# Designing a minibinder against RlpA

The target is the endolytic peptidoglycan transglycosylase RlpA from Pseudolabrys sp. Root1462.

Target sequence: MTGLIGGATSESGIASTYAGGLTASGEKARPGGASAAHRSIAFGTMVRVTNRANGKSVIVRINDRGPFVRGRIIDLMPATARKLGFSGLTPVTIVIVSLP

Starting binder: ETRKERYLKILLKVLMRNADGHPEIELIFKKFIKYLKKSKDFDEAIDYLEAGDYKKFNNAMYKIMKSLFRKNGKNISYDDAIEIAKQFREEIQ

In silico complex, binder last:
């Protein structure tokens, strides 16, 4: 990740879920889809989300803003939460894997 | 109203703490506060809060947040809204 390697910055915090709808990017987020909300990452960015509780990972595309509680860093679709094996809240690490 | 202004100052403090220095989130929260100044729905939510009806207060706050965030192209989860409502109640104490 450091200066020799194109680089994704890692960020750790809490993931939550939300139902989607019309997003800050103008796209619709669908509960069965693989989009996500982040407080500052540019829309269209692909991130790998790893559930630190069980090691499972998925890749999501940022298209919305939020979550809105301190310590929560990414808000995921319900289908994504199922693939990651959690309900409610879970500790995660996220890594940028491609830019838009 | 002095009472409403006091509650709005407290809510703004809670919101800015949750924004945690993220400018886009701060802007969303400041717009939210501005709308609440004229909101009869917020007046009703405060009535529930003062009556100790926290279930109705939480539901009213979620509906207000959901509606206003959506008007600005933003989504707030139920869990985020309820946590903010909880922090607001705690800060009033």
């Amino acid at each position: 990740m450091t200066g020799l390697i194109g680089g994704a910055t890692s960020e750790s915090g809490i993931a939550s879920t939300y139902a989607g709808g019309l997003t800050a990017s103008g796209e619709k987020a669908r509960p069965g889809g693989a989009s996500a909300a982040h407080r500052s990452i540019a829309f269209g960015t692909m991130v790998r989300v790893t559930n630190r509780a069980n090691g499972k990972s998925v890749i999501v595309r940022i298209n919305d803003r939020g979550p809105f509680v301190r310590g929560r860093i990414i808000d995921l679709m319900p289908a994504t939460a199922r693939k990651l094996g959690f309900s409610g809240l879970t500790p995660v690490t996220i890594v940028i894997v491609s830019l838009p | 109203e002095t009472r409403k202004e006091r509650y709005l100052k407290i809510l703004l403090k809670v919101l800015m703490r949750n924004a945690d220095g993220h400018p886009e989130i701060e802007l969303i929260f400041k717009k939210f506060i501005k709308y609440l100044k004229k909101s009869k729905d917020f007046d009703e939510a405060i009535d529930y809060l003062e009556a100790g009806d926290y279930k109705k207060f939480n539901n009213a706050m979620y509906k207000i947040m959901k509606s206003l965030f959506r008007k600005n192209g933003k989504n707030i989860s139920y869990d985020d809204a309820i946590e903010i409502a909880k922090q607001f109640r705690e800060e009033i104490q």

All structures here are computed, so every effect on binding is a prediction rather than a measurement.

## E24K + I84L

The starting binder is the template until a mutant improves on it. Its Glu24 forms a salt bridge with target Arg65, and its Ile84 rests against target Phe68. What do lysine and leucine do in their places?

Result: The pair is predicted to destabilize the complex. Leu84 shifts to target Val69, and Lys24 puts a positive charge beside Arg65. Repulsion is plausible, though either swap could be responsible.

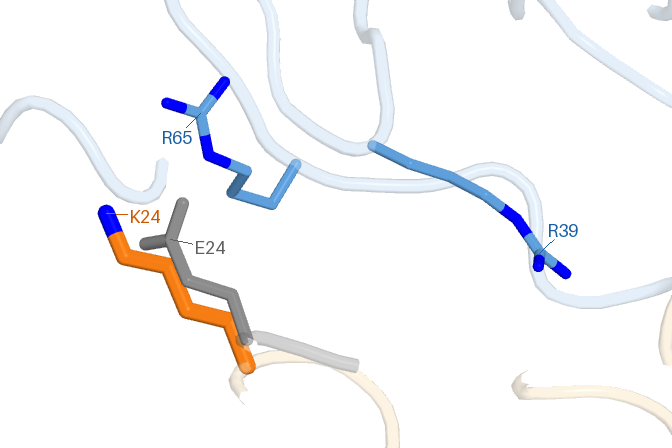
E24K near target Arg39 and Arg65, with the old side chain gray, the new one orange and target residues blue. Here and below, any dashes link polar atoms that lie close in one sampled model; the description keeps to bonds found in a majority of the models.

## F69M + S77I

Binder Phe69 lies against target Phe68, while loop residue Ser77 grazes target Thr17, Tyr18 and Asp75. How do methionine and isoleucine compare?

Result: This mutant is far less likely to bind, by the model. Ile77 meets Tyr18, but Met69 has no lasting contact, and binder Asn75 loses its hydrogen bond to target Asp64. Both the missing ring and a crowded loop may contribute.

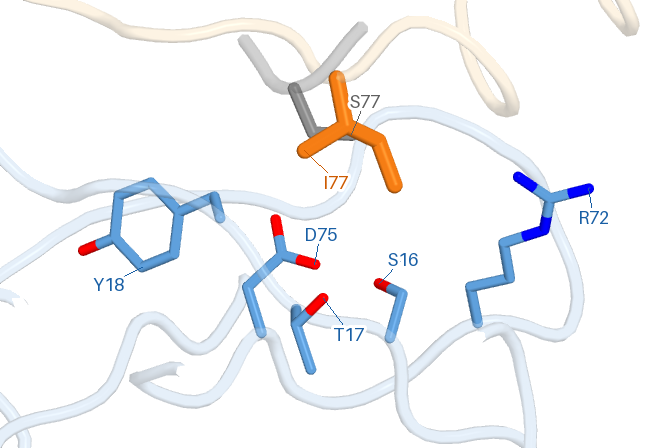
S77I with target Thr17, Tyr18 and Asp75.

## R70S

Binder Arg70, in helix 4, makes no consistent contact with the target. What happens with serine there?

Result: Predicted stability is essentially unchanged, and the template stays. Serine makes no contact either, so this side chain seems to matter little.

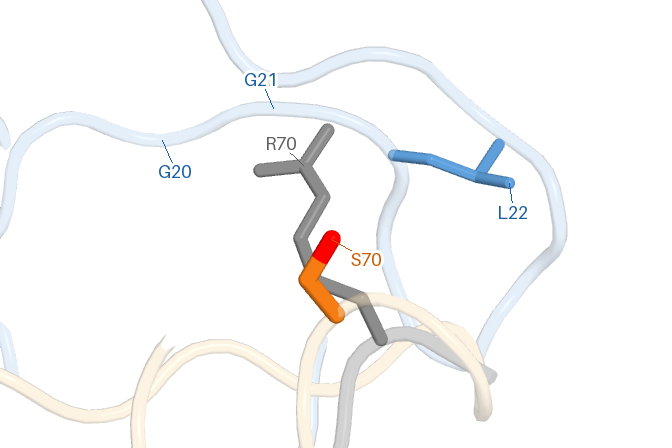
R70S near target Gly20, Gly21 and Leu22.

## F69L + D80L

Binder Phe69 touches target Phe68. Binder Asp80 hydrogen-bonds to that residue's backbone, contacts target Val69 and pairs with target Arg72, near the like charge of target Asp75. What if both become leucine?

Result: The swaps are predicted to destabilize the complex severely. No reliable binding arrangement emerges. Leucine offers neither an aromatic ring nor polar bonds, and either loss could matter.

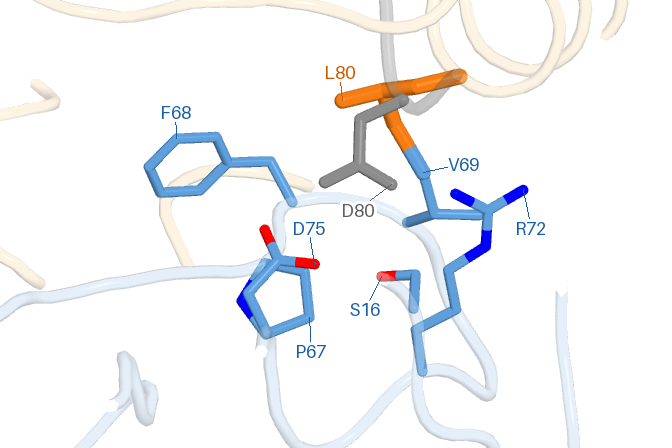
D80L with target Phe68, Val69, Arg72 and Asp75.

## D20W + I76W

In the binder's loops, Asp20 forms a salt bridge with target Arg70 and Ile76 leans on target Phe68. How do two tryptophans fare?

Result: By the model, binding becomes much less likely. The binder cannot be placed with confidence, perhaps because of the lost charge pair, the added bulk or both.

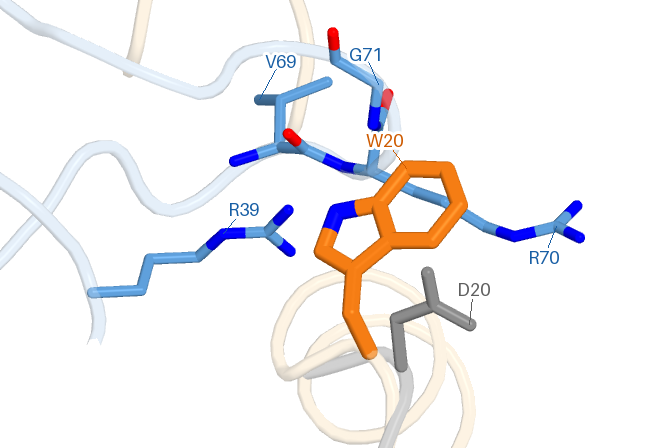
D20W laid onto the template's pose, with target Arg39, Val69 and Arg70.

## H22D

Binder His22 sits against target Arg39. What does a negatively charged aspartate change?

Result: The mutant is about as likely to bind as the template, by the model, and is not kept. Asp22 only brushes Arg39. Binder Ala19 gains a backbone hydrogen bond to that arginine while Glu24 loses its salt bridge, changes that may offset each other.

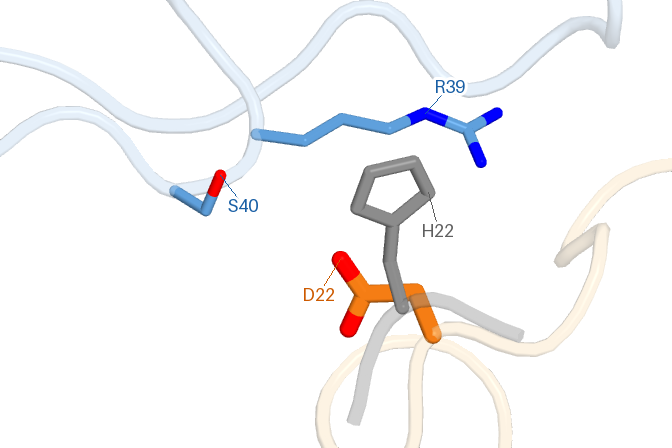
H22D with target Arg39 and Ser40.

## S77L

Binder Ser77 lightly touches target Thr17, Tyr18 and Asp75. What is the effect of leucine alone?

Result: Leucine is predicted to destabilize the complex greatly. Yet it contacts Thr17 and Tyr18, and binder Asn75 gains a hydrogen bond to the backbone of target Gly20. These contacts do not explain the drop; the loop may need a small residue here.

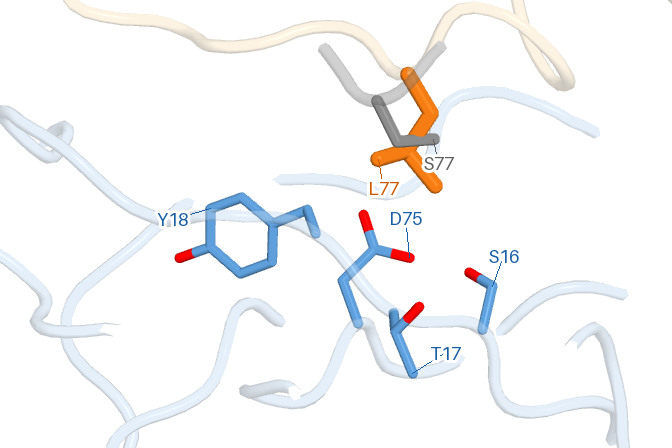
S77L with target Thr17, Tyr18 and Asp75.

## N75H + D79W

Binder Asn75 touches target Tyr18 and hydrogen-bonds to target Asp64 and the Leu22 backbone. Binder Asp79 skims target Arg72. How do histidine and tryptophan do?

Result: Together they make binding less likely, by the model. His75 bonds to the Gly20 and Leu22 backbones but not to Asp64. Trp79 reaches target Gly88 and bonds to Arg72 through its backbone. The lost Asp64 bond may outweigh these additions.

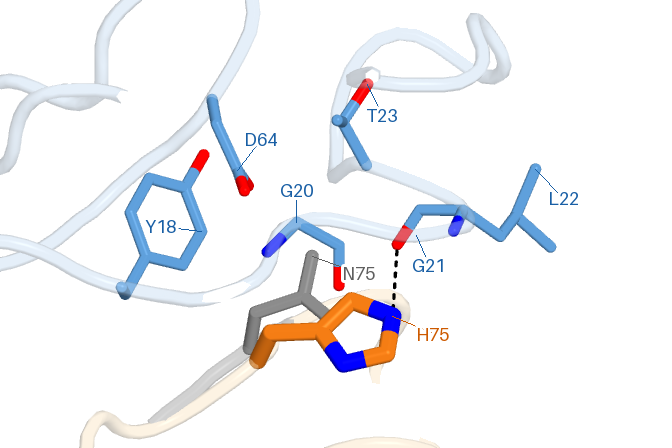
N75H with target Tyr18, Gly20, Leu22 and Asp64.

## R17Y + H22N

Binder Arg17 makes only slight contact with target Arg70, and His22 rests on target Arg39. What follows from tyrosine and asparagine?

Result: The pair is predicted to stabilize the complex, and this mutant becomes the template. Tyr17 lies against Arg70 and bonds to it through the backbone, while Asn22 just grazes Arg39 and Ser40. Replacing a like charge with a ring plausibly suits Arg70, though neither swap is tested alone.

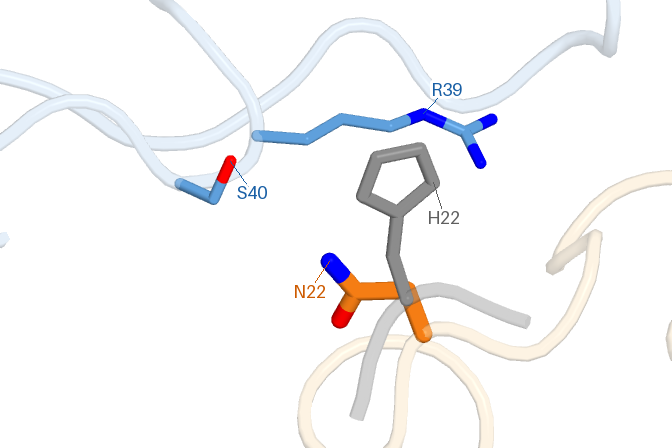
H22N with target Arg39 and Ser40.

## I28V + N75L

Binder Ile28 now scarcely reaches target Phe68, and Asn75 still bonds to target Asp64 and the Leu22 backbone. What do valine and leucine bring?

Result: The mutant is less likely to bind, by the model. Val28 is out of contact, and Leu75 touches target Tyr18, Gly20 and Gly21 without either hydrogen bond. As with histidine, losing the Asp64 bond is a possible cause.

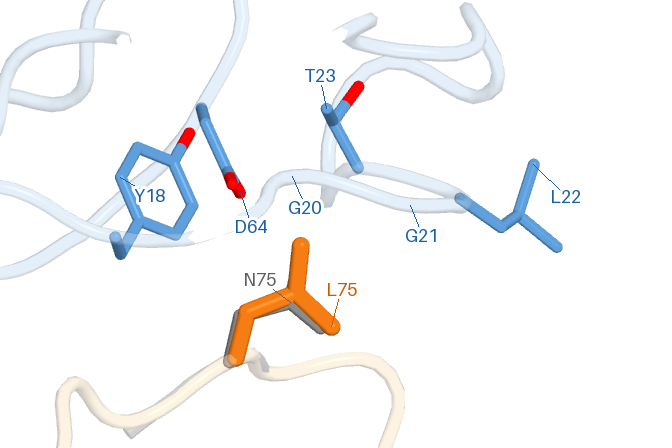
N75L with target Tyr18, Gly20, Leu22 and Asp64.

## D80E

Binder Asp80 links the target's Phe68 backbone, Val69 and Arg72. Does the longer glutamate make a difference?

Result: The predicted effect is negligible, so Asp80 stays. Glu80 keeps the backbone bond and contacts target Pro67, Phe68 and Val69. The Arg72 salt bridge passes to binder Asp79, which may compensate.

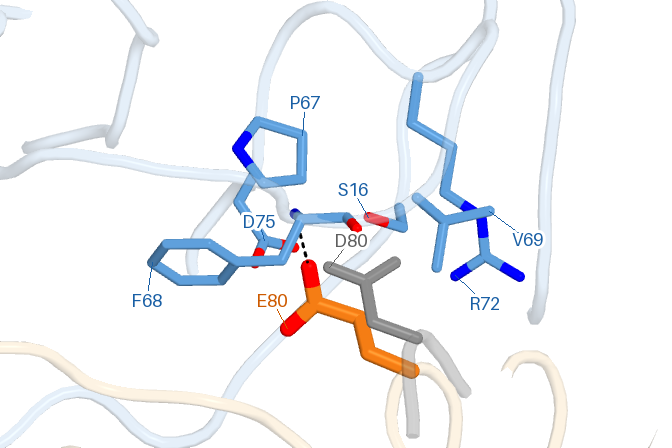
D80E with target Pro67, Phe68, Val69 and Arg72.

## N22A

Binder Asn22 sits at the fringe of target Arg39 and Ser40. How does alanine compare?

Result: By the model, the chance of binding holds steady, and the template is retained. Ala22 nestles against Arg39. Asparagine seems dispensable, suggesting that Tyr17 supplies the earlier gain.

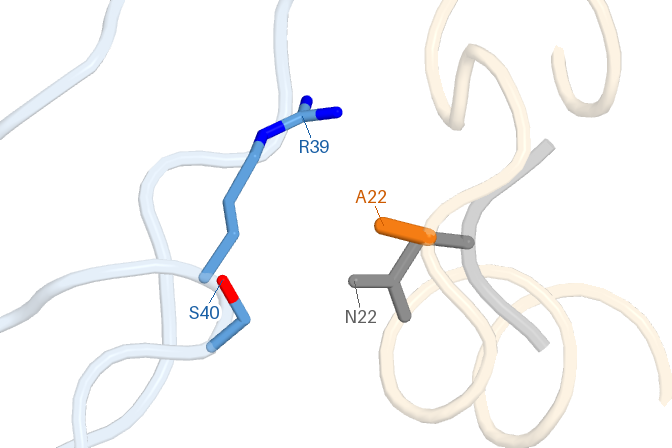
N22A with target Arg39 and Ser40.

## E24K + E83Q

Binder Glu24 pairs with target Arg65, and Glu83 contacts target Val69 and Arg72. What happens with lysine and glutamine?

Result: These swaps are predicted to destabilize the complex. Lys24 loses contact, Gln83 keeps only Val69, and binder Asp80 loses its bond to the Phe68 backbone. A more positive binder may be a poor match for this arginine-rich surface.

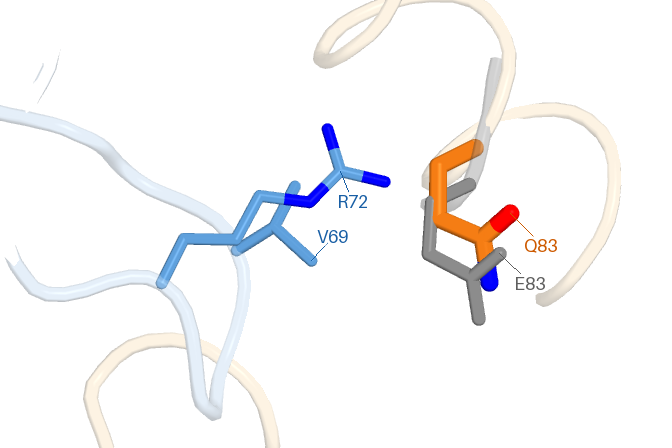
E83Q with target Val69 and Arg72.

## E24F + S77T

Binder Glu24 has its salt bridge to target Arg65, and Ser77 now lies against target Tyr18. How do phenylalanine and threonine fare?

Result: Binding is far less likely, by the model. Phe24 touches Arg65 without a charge pair, and Thr77 still meets Tyr18. The earlier leucine mutant casts suspicion on enlarging Ser77, but Phe24 may share the blame.

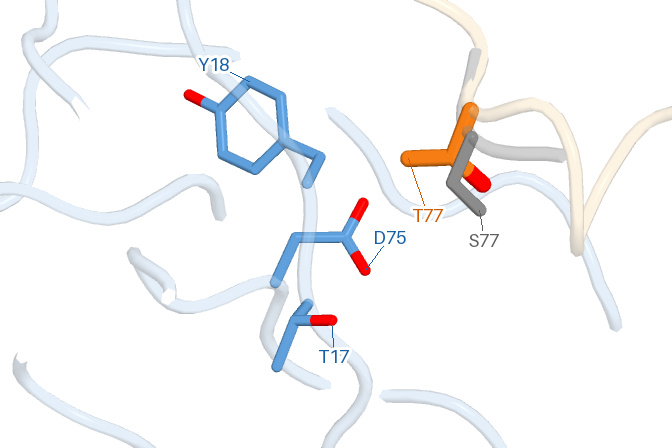
S77T with target Thr17, Tyr18 and Asp75.

## I76F

Binder Ile76 presses against target Phe68. What does an aromatic ring do here?

Result: Phenylalanine is predicted to destabilize the complex sharply. It still contacts Phe68, but neighboring binder Asn75 loses its bond to the target's Leu22 backbone. The larger side chain probably displaces the loop.

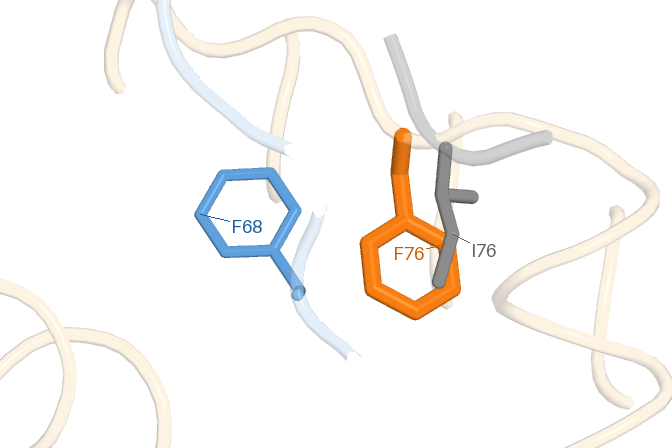
I76F with target Phe68.

## N22D + I25L

Binder Asn22 grazes target Arg39 and Ser40, while Ile25 touches both Arg39 and Phe68. What do aspartate and leucine change?

Result: The model rates this mutant less likely to bind. Asp22 makes no lasting contact, Leu25 keeps only Phe68, and binder Phe29 loses touch with that ring. Aspartate at 22 was tolerated earlier, so leucine's different shape is the likelier cause.

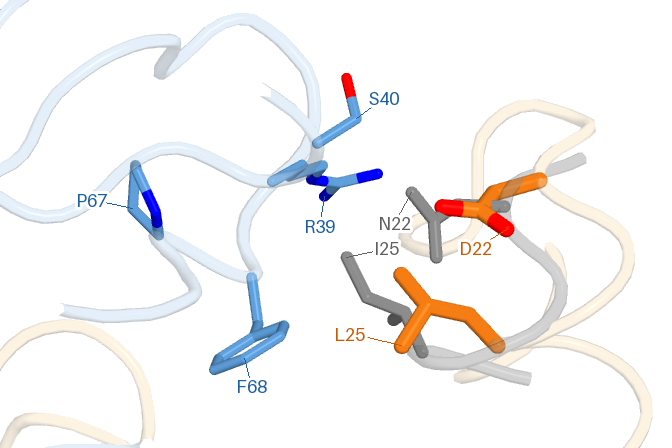
N22D + I25L with target Arg39, Ser40 and Phe68.

## E24D

Binder Glu24 reaches target Arg65 through a salt bridge. What if the acid is shorter?

Result: Predicted stability hardly moves, and Glu24 stays. Asp24 loses contact, so the bridge itself appears optional, at least while the negative charge remains.

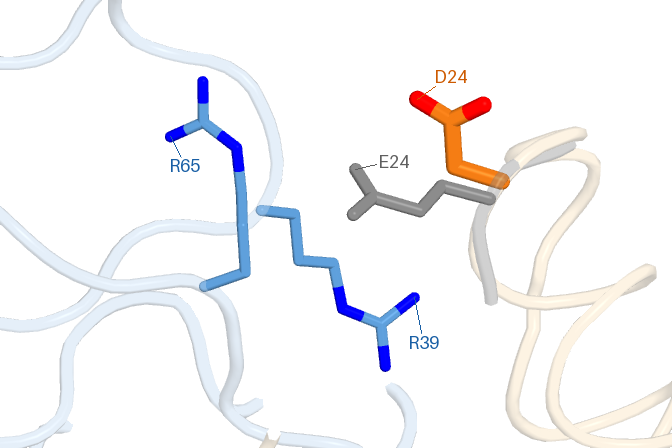
E24D near target Arg39 and Arg65.

## K74Q

Binder Lys74 lies along target Arg65 and Phe68. How does uncharged glutamine compare?

Result: The mutant is neither more nor less likely to bind, by the model, and is set aside. Gln74 only brushes those residues and target Ala24, suggesting that lysine's contacts add little.

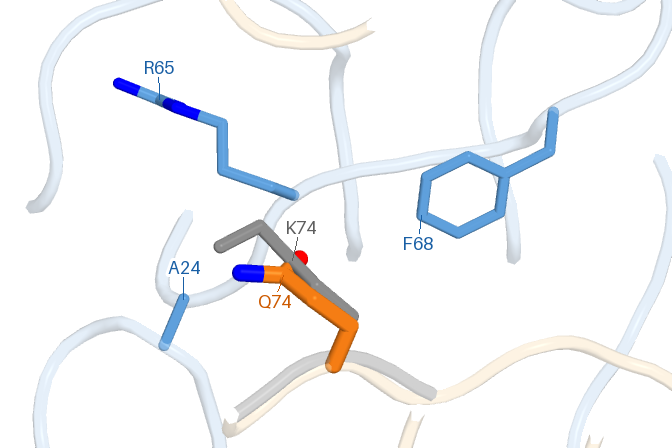
K74Q with target Ala24, Arg65 and Phe68.

## D79S

Binder Asp79, in helix 5, hydrogen-bonds to target Arg72 through its backbone. What does serine do there?

Result: Serine is predicted to stabilize the complex and is kept. It retains the backbone bond and adds a side-chain hydrogen bond to Arg72, while binder Asp80 gains contact with target Phe68. The small hydroxyl group probably allows a closer fit.

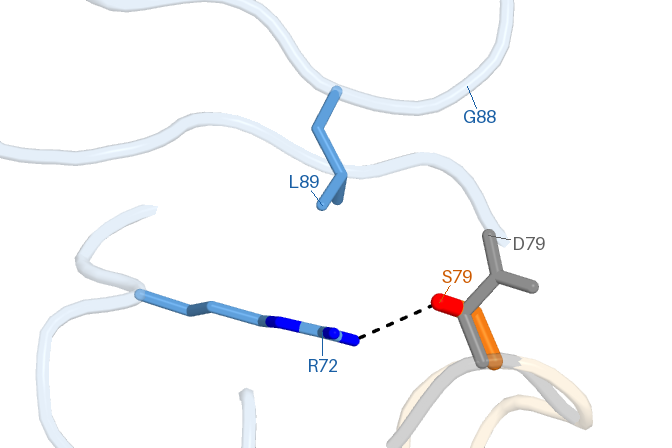
D79S with target Arg72, Gly88 and Leu89.

## The final design

The best design carries R17Y + H22N + D79S. By the model, it is far more likely to bind than the starting binder, and its interface is predicted with confidence.

Final binder: ETRKERYLKILLKVLMYNADGNPEIELIFKKFIKYLKKSKDFDEAIDYLEAGDYKKFNNAMYKIMKSLFRKNGKNISYSDAIEIAKQFREEIQ

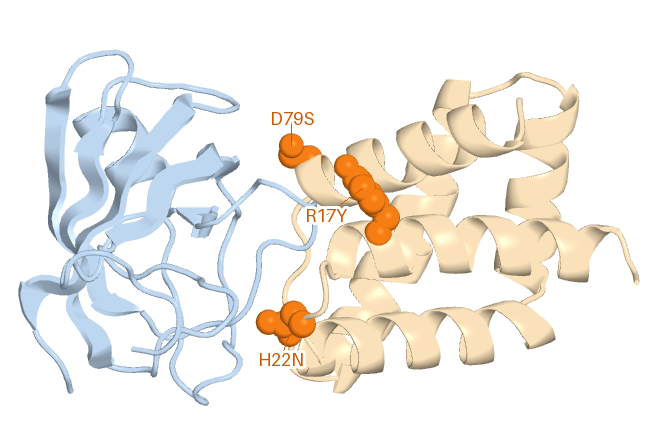
The final complex, with the target pale blue, the binder pale orange and side chains that differ from the start as orange spheres.

## What this target wants

The predictions favor a hydrophobic cradle for target Phe68, made from binder Ile25, Phe29, Phe69 and Ile76, with Ile84 against target Val69. Shape appears to matter, since even hydrophobic replacements at 25, 69 and 76 occur only in poorer mutants.

Around this core, they favor partners for the target's arginines: binder Tyr17 and Asp20 for Arg70, Ser79 and an acid at 80 for Arg72, and an acid at 24 near Arg65. In the binder's loop, they favor Asn75, which bonds to target Asp64 and the Leu22 backbone, and a small serine at 77. Binder positions 22, 70 and 74 tolerate the single swaps tried.

The clearest predicted penalties come from extra bulk at binder positions 76 and 77. Lysine at 24 and the loss of polar bonds at 75 or 80 also look best avoided, though that evidence comes from paired swaps.